# Shaping a minibinder against a nucleoside deaminase

The target is a nucleoside deaminase from Alphaproteobacteria, and the sequence used here may represent one domain of the protein. The binding site combines the face of a helix near the N-terminus with neighbouring strand and loop residues.

Target sequence: MQTDTDEHWMQMAIDVARSKGSDPSTSPLGCVIVLDGRVIAAERNQTKELPDATAHAEMMAIRRACEQTGELELRGATLYSTLQPCGMCTMASIWSKVGRVVYGAGRNDVHPMYFEAKHVDTLGFIEDAYRDDIEIEGGCLRDACAELYYGPDADLNKEEQANL

Starting binder, 69 residues: GERRWFRFLRQDFTEEELERLLESAEFMYEIFMDWAEEDGDPEEAEIAEDYRRMIDYLAERLAEVEEEQ

Backbone model:
């Protein structure tokens, strides 16, 4: 069950996603990590800026949260992402020991260009993890999050598709 | 974006919950102030101003809750 608090934190992630305007071609993902009712990281995609192909919003936020807390593990934290984490970021969430992952738009709400593979089942990754104490939930502010991205049927040329 | 920040706030937050929300709003305000300066983007400055308004609202609510104790 979504709570008003989850939507509050997701709105912050949406704000992070929009930090350089509203351009779906820039992969405008925002990620906020919350621990004990406090934001301990807020990061946007930085793959082009660094450059670093792995510098997804979630990856940067996990790294920042570990720096902020001085801890290897983020137990009890909730990771909020405007878009369903890809396989890489889902595994990073598992390794970081976060307690919850909450996302807004699911992979079927947006154009496939934002994902690495057609059929990777990241919910299955969570179910298959050795940990049995991590939760994942989607749909938090779904429509507002989906508006950040190209829709599932958008007609994009090859140059516009970051996953090619 | 007007009114986006307060539509998700409950009216029954405790003093401790309000303090944590205020801290988080301040954290976000500082981040967007830094990004607005770095990027020169008026939208980031507008978002920072929204967080300033959230800080002011939360500080007022916190003062009200403290007076009720």

The target helix presents His8, Trp9, Met12, Asp15, Val16 and Ser19. Beside it, a loop containing Asp36 and Gly37 leads into a strand region, where Arg38 and Arg44 flank a nonpolar stretch from Val39 to Ala42. The binder's second helix spans both parts of this site, while its first and third helices mainly meet the target helix.

All structures and changes in binding described here come from computation, not from experiment. Each mutant is made from the best binder so far, called the template, and is compared with it. Edited residues always belong to the binder.

## 1. Tyrosine in place of Phe32

Tyrosine in place of Phe32 is predicted to be very harmful. In the template, this second-helix ring rests against the target's Asp15, Val16 and Ser19. The mutant cannot be placed reliably on the target, so its contacts are unknown. Tyrosine adds only a hydroxyl, which suggests that this spot has little tolerance for extra bulk or polarity.

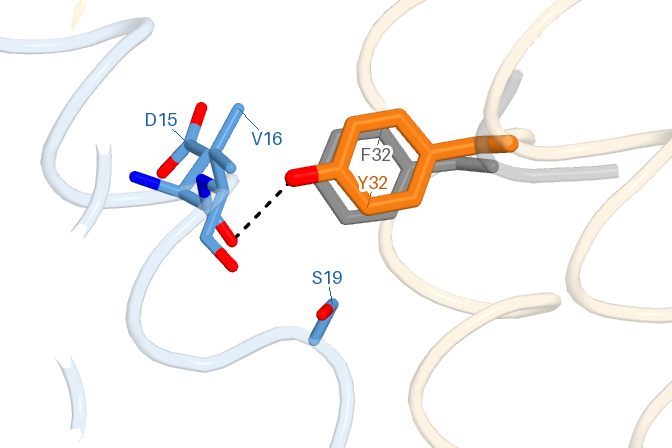
Tyrosine (orange) in place of Phe32 (gray), with target Asp15, Val16 and Ser19 (blue). In every panel, a dashed line is a polar contact in that particular model; the text follows the consensus of the predictions, so the two can differ.

## 2. Glutamate in place of Met28

With glutamate in place of Met28, the mutant is far inferior by the score. The methionine lies against the target's Met12 and Ala42, between helix and strand. No trustworthy arrangement of the mutant complex emerges, but a likely problem is the cost of removing water from a carboxylate among nonpolar neighbours.

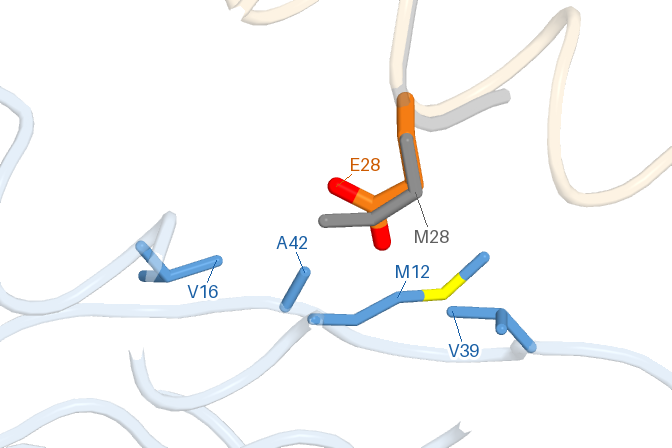
Glutamate in place of Met28, with target Met12, Val16, Val39 and Ala42.

## 3. Lysines in place of Arg7 and Arg20

Lysines in place of both Arg7 and Arg20 are together predicted to be helpful, and this mutant becomes the template. Position 7, in the first helix, has no lasting contact with the target before or after. In the second helix, Lys20 keeps the arginine's packing against target Asp36, Gly37 and Arg38, along with its hydrogen bond to the Asp36 backbone. It remains near the like charge of Arg38 but adds a salt bridge to Asp36. Binder Arg10 also comes to rest on target Gln2. The salt bridge is a plausible source of the gain, although neither edit is tested alone.

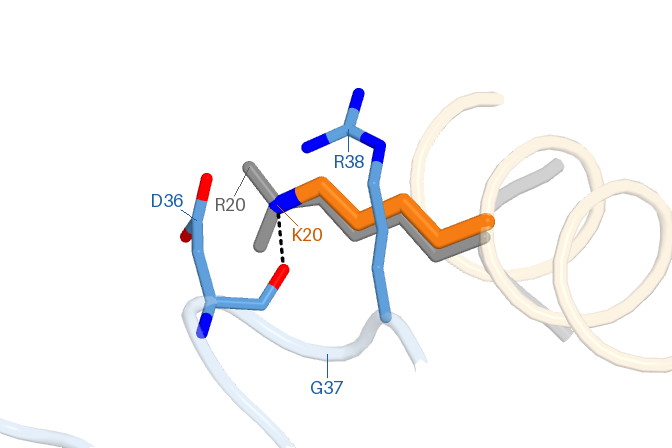
Lysine in place of Arg20, with target Asp36, Gly37 and Arg38.

## 4. Methionine in place of Lys20, glutamine in place of Met54

Combining methionine in place of Lys20 with glutamine in place of Met54 gives a mutant that is inferior by the score. Met20 touches the target's Met1, Thr3, Gly37 and Arg38 but makes neither polar link to Asp36. In the third helix, Gln54 only grazes target His8 and Met12, whereas methionine packs against His8. Either loss could contribute.

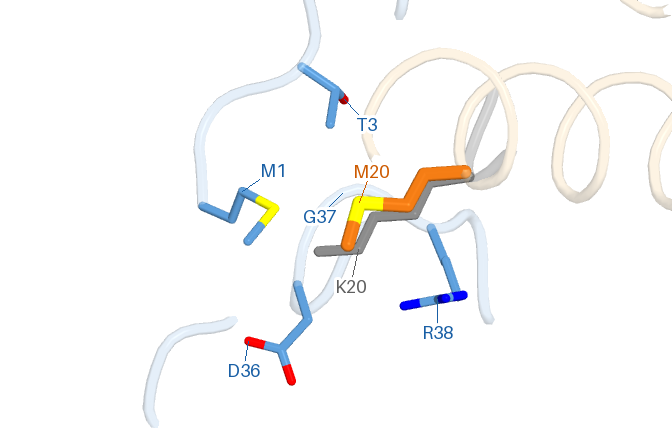
Methionine in place of Lys20, with target Met1, Thr3, Asp36, Gly37 and Arg38.

## 5. Glutamine in place of Lys20

Glutamine in place of Lys20 is predicted to be harmful. The neutral amide preserves the hydrogen bond to the backbone of target Asp36, but the salt bridge disappears and packing shrinks to Gly37 alone. The hydrogen bond by itself therefore seems insufficient to match lysine at this loop.

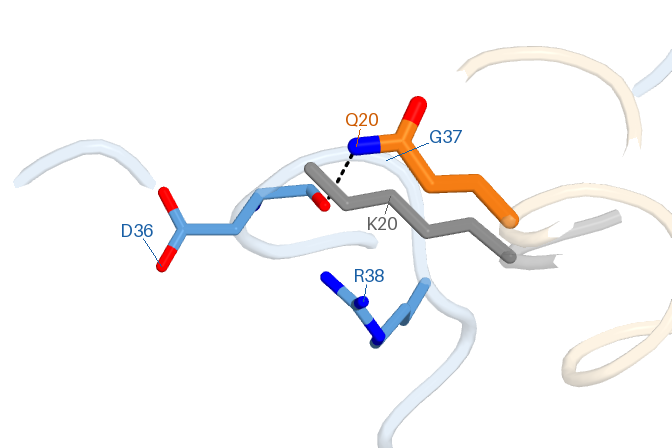
Glutamine in place of Lys20, beside target Asp36, Gly37 and Arg38.

## 6. Tyrosines in place of Lys20 and Trp35

The mutant with tyrosines in place of Lys20 and Trp35 is markedly inferior by the score. Tyr20 leans on target Arg38 and loses contact with Asp36 and Gly37. Further along the second helix, Tyr35 retains the target's Ser19 and Arg44, but its smaller ring no longer covers Val16. A polar attachment and a hydrophobic contact vanish together, so their costs cannot be separated.

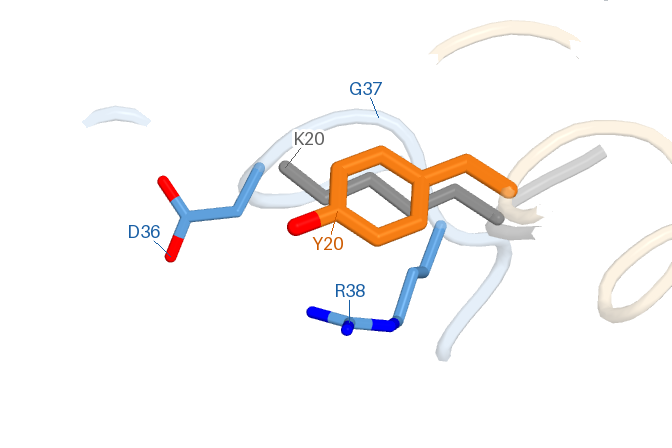
Tyrosine in place of Lys20, with target Asp36, Gly37 and Arg38.

## 7. Lysine in place of Phe32

Putting lysine in place of Phe32 is predicted to be strongly harmful. The ring's packing against target Asp15 and Val16 gives way to a hydrogen bond with the Asp15 backbone. Other contacts shift too: binder Trp5 meets target His8 and Gln11, while binder Arg4 loses its salt bridge to Asp15. Taken with the tyrosine result, this suggests that position 32 needs a wholly nonpolar side chain.

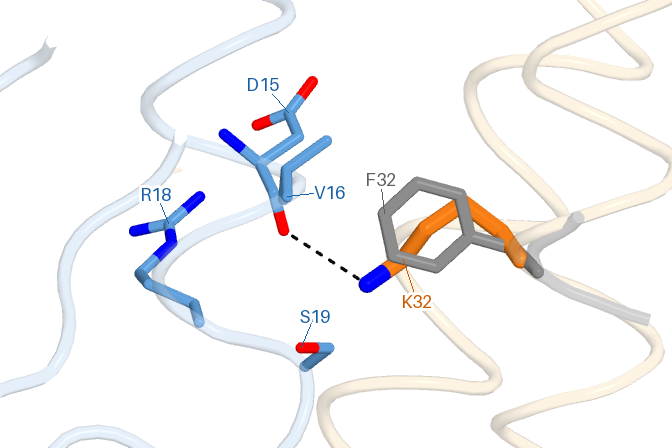
Lysine in place of Phe32, with target Asp15, Val16, Arg18 and Ser19.

## 8. Leucine in place of Ile31

Leucine in place of Ile31 is predicted to be harmless, though it offers no clear gain and the template stays. Both side chains merely brush target Ala42 from the second helix. They share size and hydrophobicity, which may explain the tolerance. Binder Arg10 loses its contact with target Gln2, apparently at little cost.

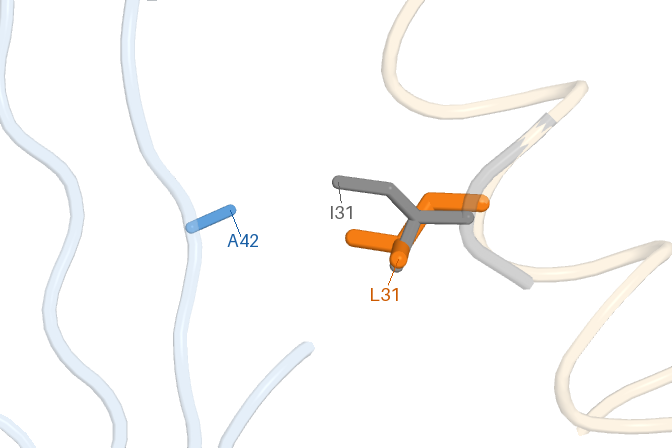
Leucine in place of Ile31, near target Ala42.

## 9. Isoleucine in place of Arg10, glutamate in place of Lys20

Isoleucine in place of Arg10, together with glutamate in place of Lys20, leaves the mutant far inferior by the score. Ile10 makes no lasting contact, and Glu20 keeps only its packing against target Arg38. Binder Arg4 also lets go of target Gln11 and Asp15. A negative charge near target Asp36 is probably unfavourable, but the paired edits leave its share uncertain.

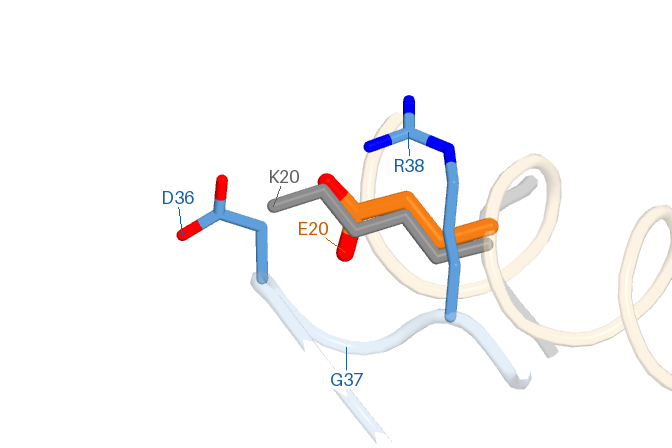
Glutamate in place of Lys20, with target Asp36, Gly37 and Arg38.

## 10. Arginine in place of Ser24

Arginine in place of Ser24 is predicted to be very harmful. The small serine, in the second helix, fits against target Trp9 and Val39 and hydrogen-bonds to the Val39 backbone. Arginine leaves Val39, forming a salt bridge with target Asp4 and hydrogen bonds with His8 and the Gly37 backbone. Meanwhile, binder Phe8 comes away from target Glu7, His8 and Gln11. The long side chain seems to disrupt the surrounding fit, so new polar bonds need not mean a better interface.

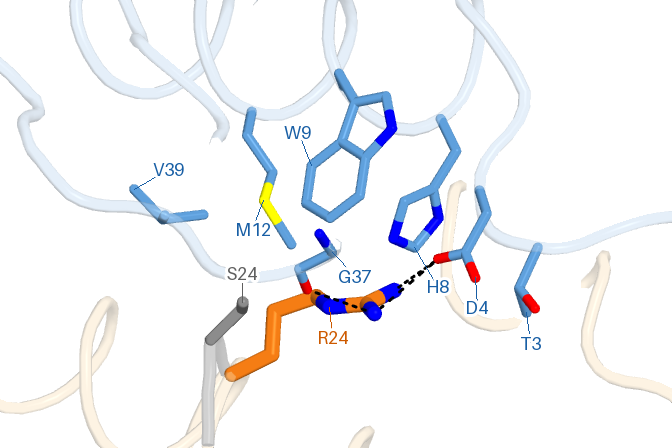
Arginine in place of Ser24, with target residues including Asp4, His8, Trp9, Met12, Gly37 and Val39.

## 11. Tyrosines in place of Phe13 and Phe27

With tyrosines in place of Phe13 and Phe27, the mutant is about level with the template by the score, and neither edit is kept. Position 13 lies in a loop and makes no steady contact with either ring. In the second helix, Tyr27 still covers target Val39 and Ala41, although contact with Ile40 lapses. The added hydroxyls may remain accessible to water.

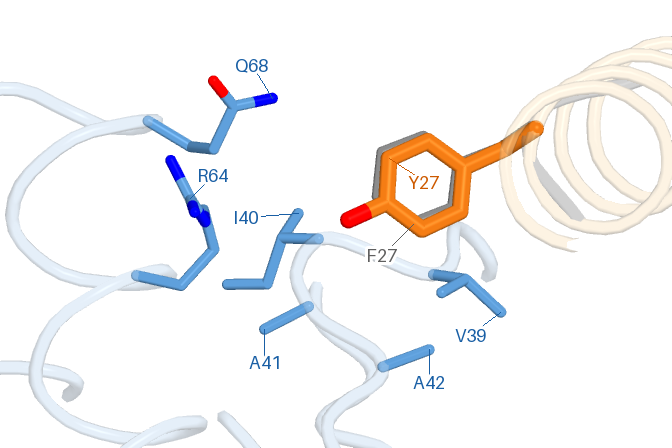
Tyrosine in place of Phe27, with target Val39, Ile40, Ala41, Ala42, Arg64 and Gln68.

## 12. Tyrosine in place of Leu9

Tyrosine in place of Leu9 is superior by the score and joins Lys7 and Lys20 in the template. Leucine simply packs against target His8, whereas tyrosine both packs and hydrogen-bonds with it. Its first-helix neighbours adjust. Binder Arg4 moves its salt bridge from target Asp15 to Glu7 and escapes the like charge of Arg18, while binder Phe8 exchanges target Glu7 for Asp4 and Thr5. Both the new bond and this rearrangement may contribute.

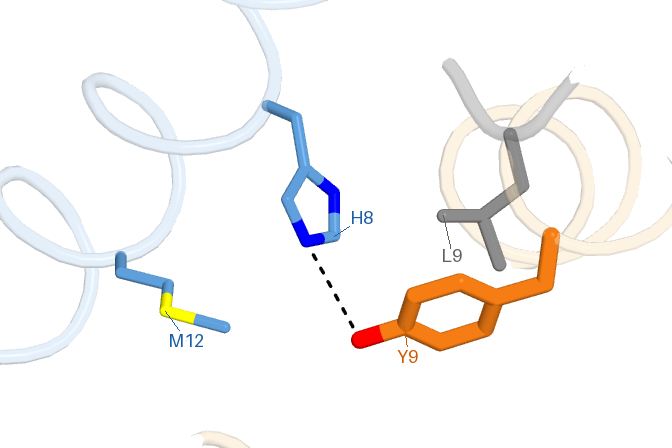
Tyrosine in place of Leu9, with target His8 and Met12.

## 13. Isoleucine in place of Lys20

By the score, isoleucine in place of Lys20 is far inferior. It still touches target Gly37 and Arg38, but a hydrocarbon side chain can supply neither the salt bridge nor the hydrogen bond to Asp36. Binder Arg4 and Phe8 also lose their newly acquired contacts. Nonpolar packing appears to be a poor substitute for lysine's charged tip.

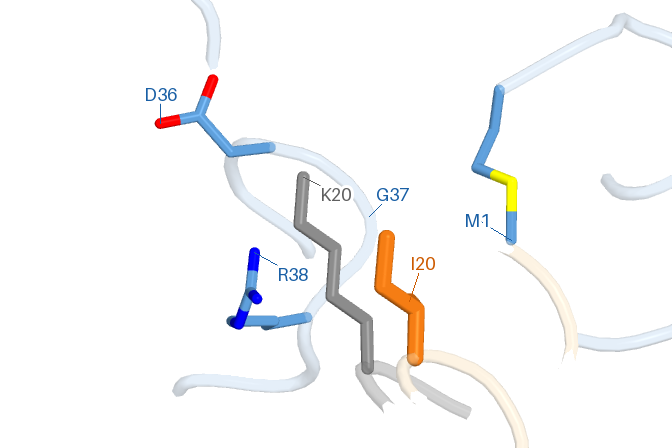
Isoleucine in place of Lys20, with target Met1, Asp36, Gly37 and Arg38.

## 14. Valine in place of Ile31

Valine in place of Ile31 is predicted to be highly harmful. Locally, only a glancing contact with target Ala42 disappears, which does not explain so large an effect. Further away, binder Arg4 loses target Glu7, and binder Phe8 loses Asp4 and Thr5. Since leucine is tolerated, side-chain volume here may support the binder's own packing.

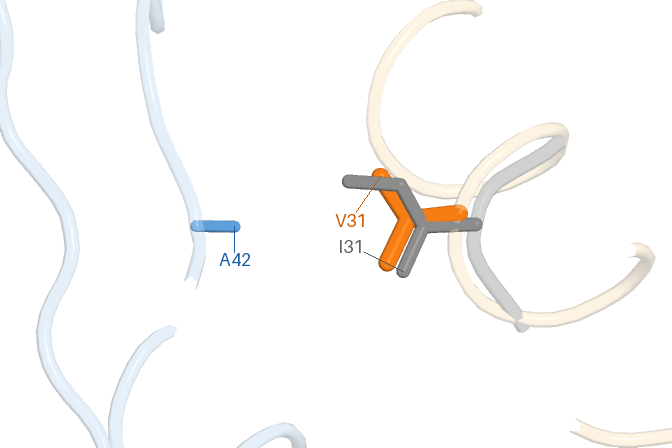
Valine in place of Ile31, near target Ala42.

## 15. Leucine in place of Ile47

The mutant carrying leucine in place of Ile47 is greatly inferior by the score. This third-helix residue keeps its contact with target Asp15 and adds Ser19, while binder Arg4 and Phe8 return towards their earlier partners. These contacts offer no clear explanation. Moving the branch point of the side chain may alter how the helices settle on the target.

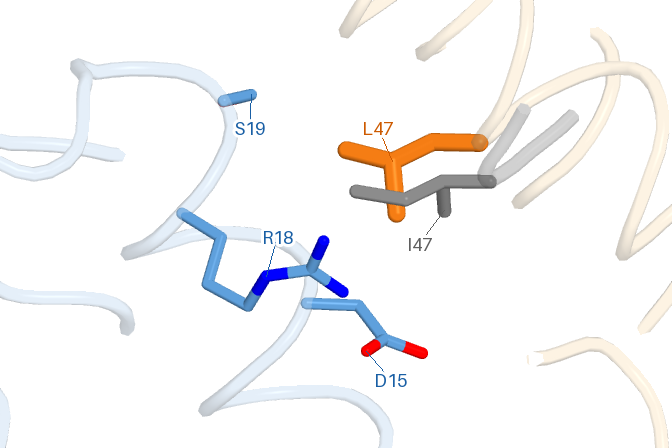
Leucine in place of Ile47, with target Asp15, Arg18 and Ser19.

## 16. Serine in place of Lys20

Serine in place of Lys20 is predicted to be severely harmful. It scarcely reaches target Asp36, Gly37 and Arg38, and both polar links to Asp36 are lost. The hydrogen bond from binder Tyr9 to target His8 goes as well. Polarity without lysine's length and charge seems inadequate here.

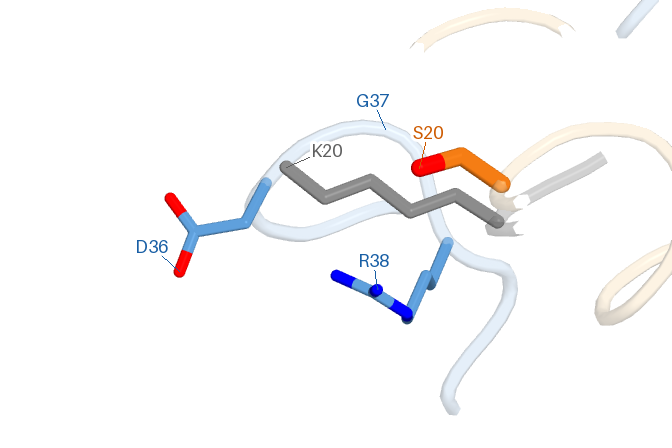
Serine in place of Lys20, with target Asp36, Gly37 and Arg38.

## 17. Alanine in place of Glu44

Alanine in place of Glu44 makes the mutant far inferior by the score. From the third helix, the glutamate packs against target Ser19 and forms a salt bridge with target Arg44. Alanine only skims Ser19 and has no charge to offer. Losing the ion pair is a likely cause, though binder Tyr9 also loses its hydrogen bond to target His8.

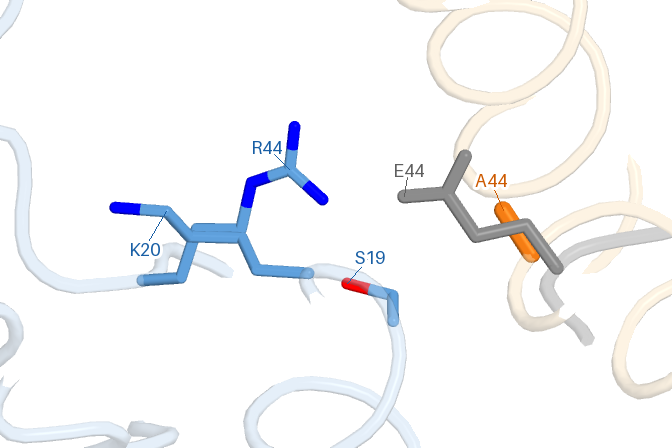
Alanine in place of binder Glu44, with the target's Ser19, Lys20 and Arg44.

## 18. Glycine in place of Tyr9

Glycine in place of Tyr9 is predicted to be harmful. Removing the side chain removes both the packing and the hydrogen bond with target His8, leaving a faint contact with Asp4. Binder Arg4 loses target Glu7, and binder Phe8 loses Asp4 and Thr5. Glycine's flexibility may also loosen the first helix.

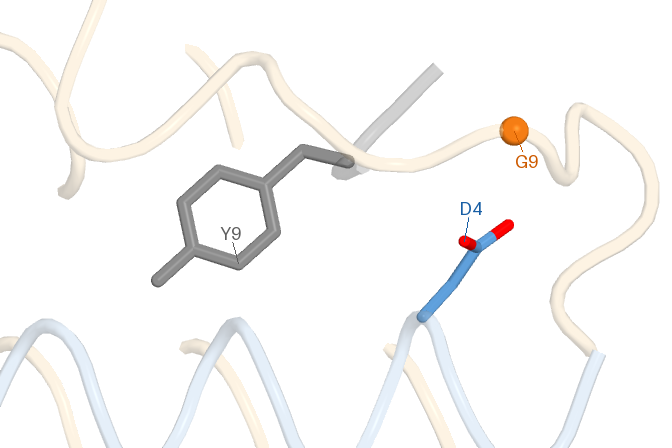
Glycine in place of Tyr9, near target Asp4, with the old binder laid onto the new pose.

## The final design and what the target wants

The best design is mutant 12, with lysines in place of Arg7 and Arg20 and tyrosine in place of Leu9. It is far superior to the starting binder by the score, and its interface is predicted with confidence.

Final binder: GERRWFKFYRQDFTEEELEKLLESAEFMYEIFMDWAEEDGDPEEAEIAEDYRRMIDYLAERLAEVEEEQ

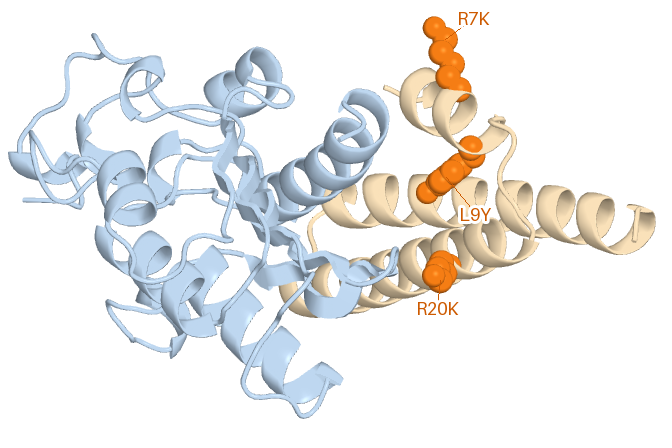
The whole final complex, with the target pale blue, the binder pale orange and the side chains that differ from the start as orange spheres.

The predictions favour a nonpolar centre on the binder's second helix, with Met28 against target Met12 and Ala42, and Phe32 against target Asp15, Val16 and Ser19. Binder Phe27 and Trp35 extend this surface, though neither is edited alone. At binder position 24, a small serine that bonds to the backbone of target Val39 is preferred to a bulky arginine.

Around this centre, the predictions favour specific polar partners: binder Lys20 for target Asp36, binder Tyr9 for target His8, and binder Glu44 for target Arg44. They argue against adding charge or polarity at binder positions 28 and 32, giving up the long, positive side chain at 20, or trimming away those at 9 and 44. Even conservative edits need care, since the modelled interface prefers the full volume of isoleucine or leucine at position 31, and isoleucine over leucine at position 47.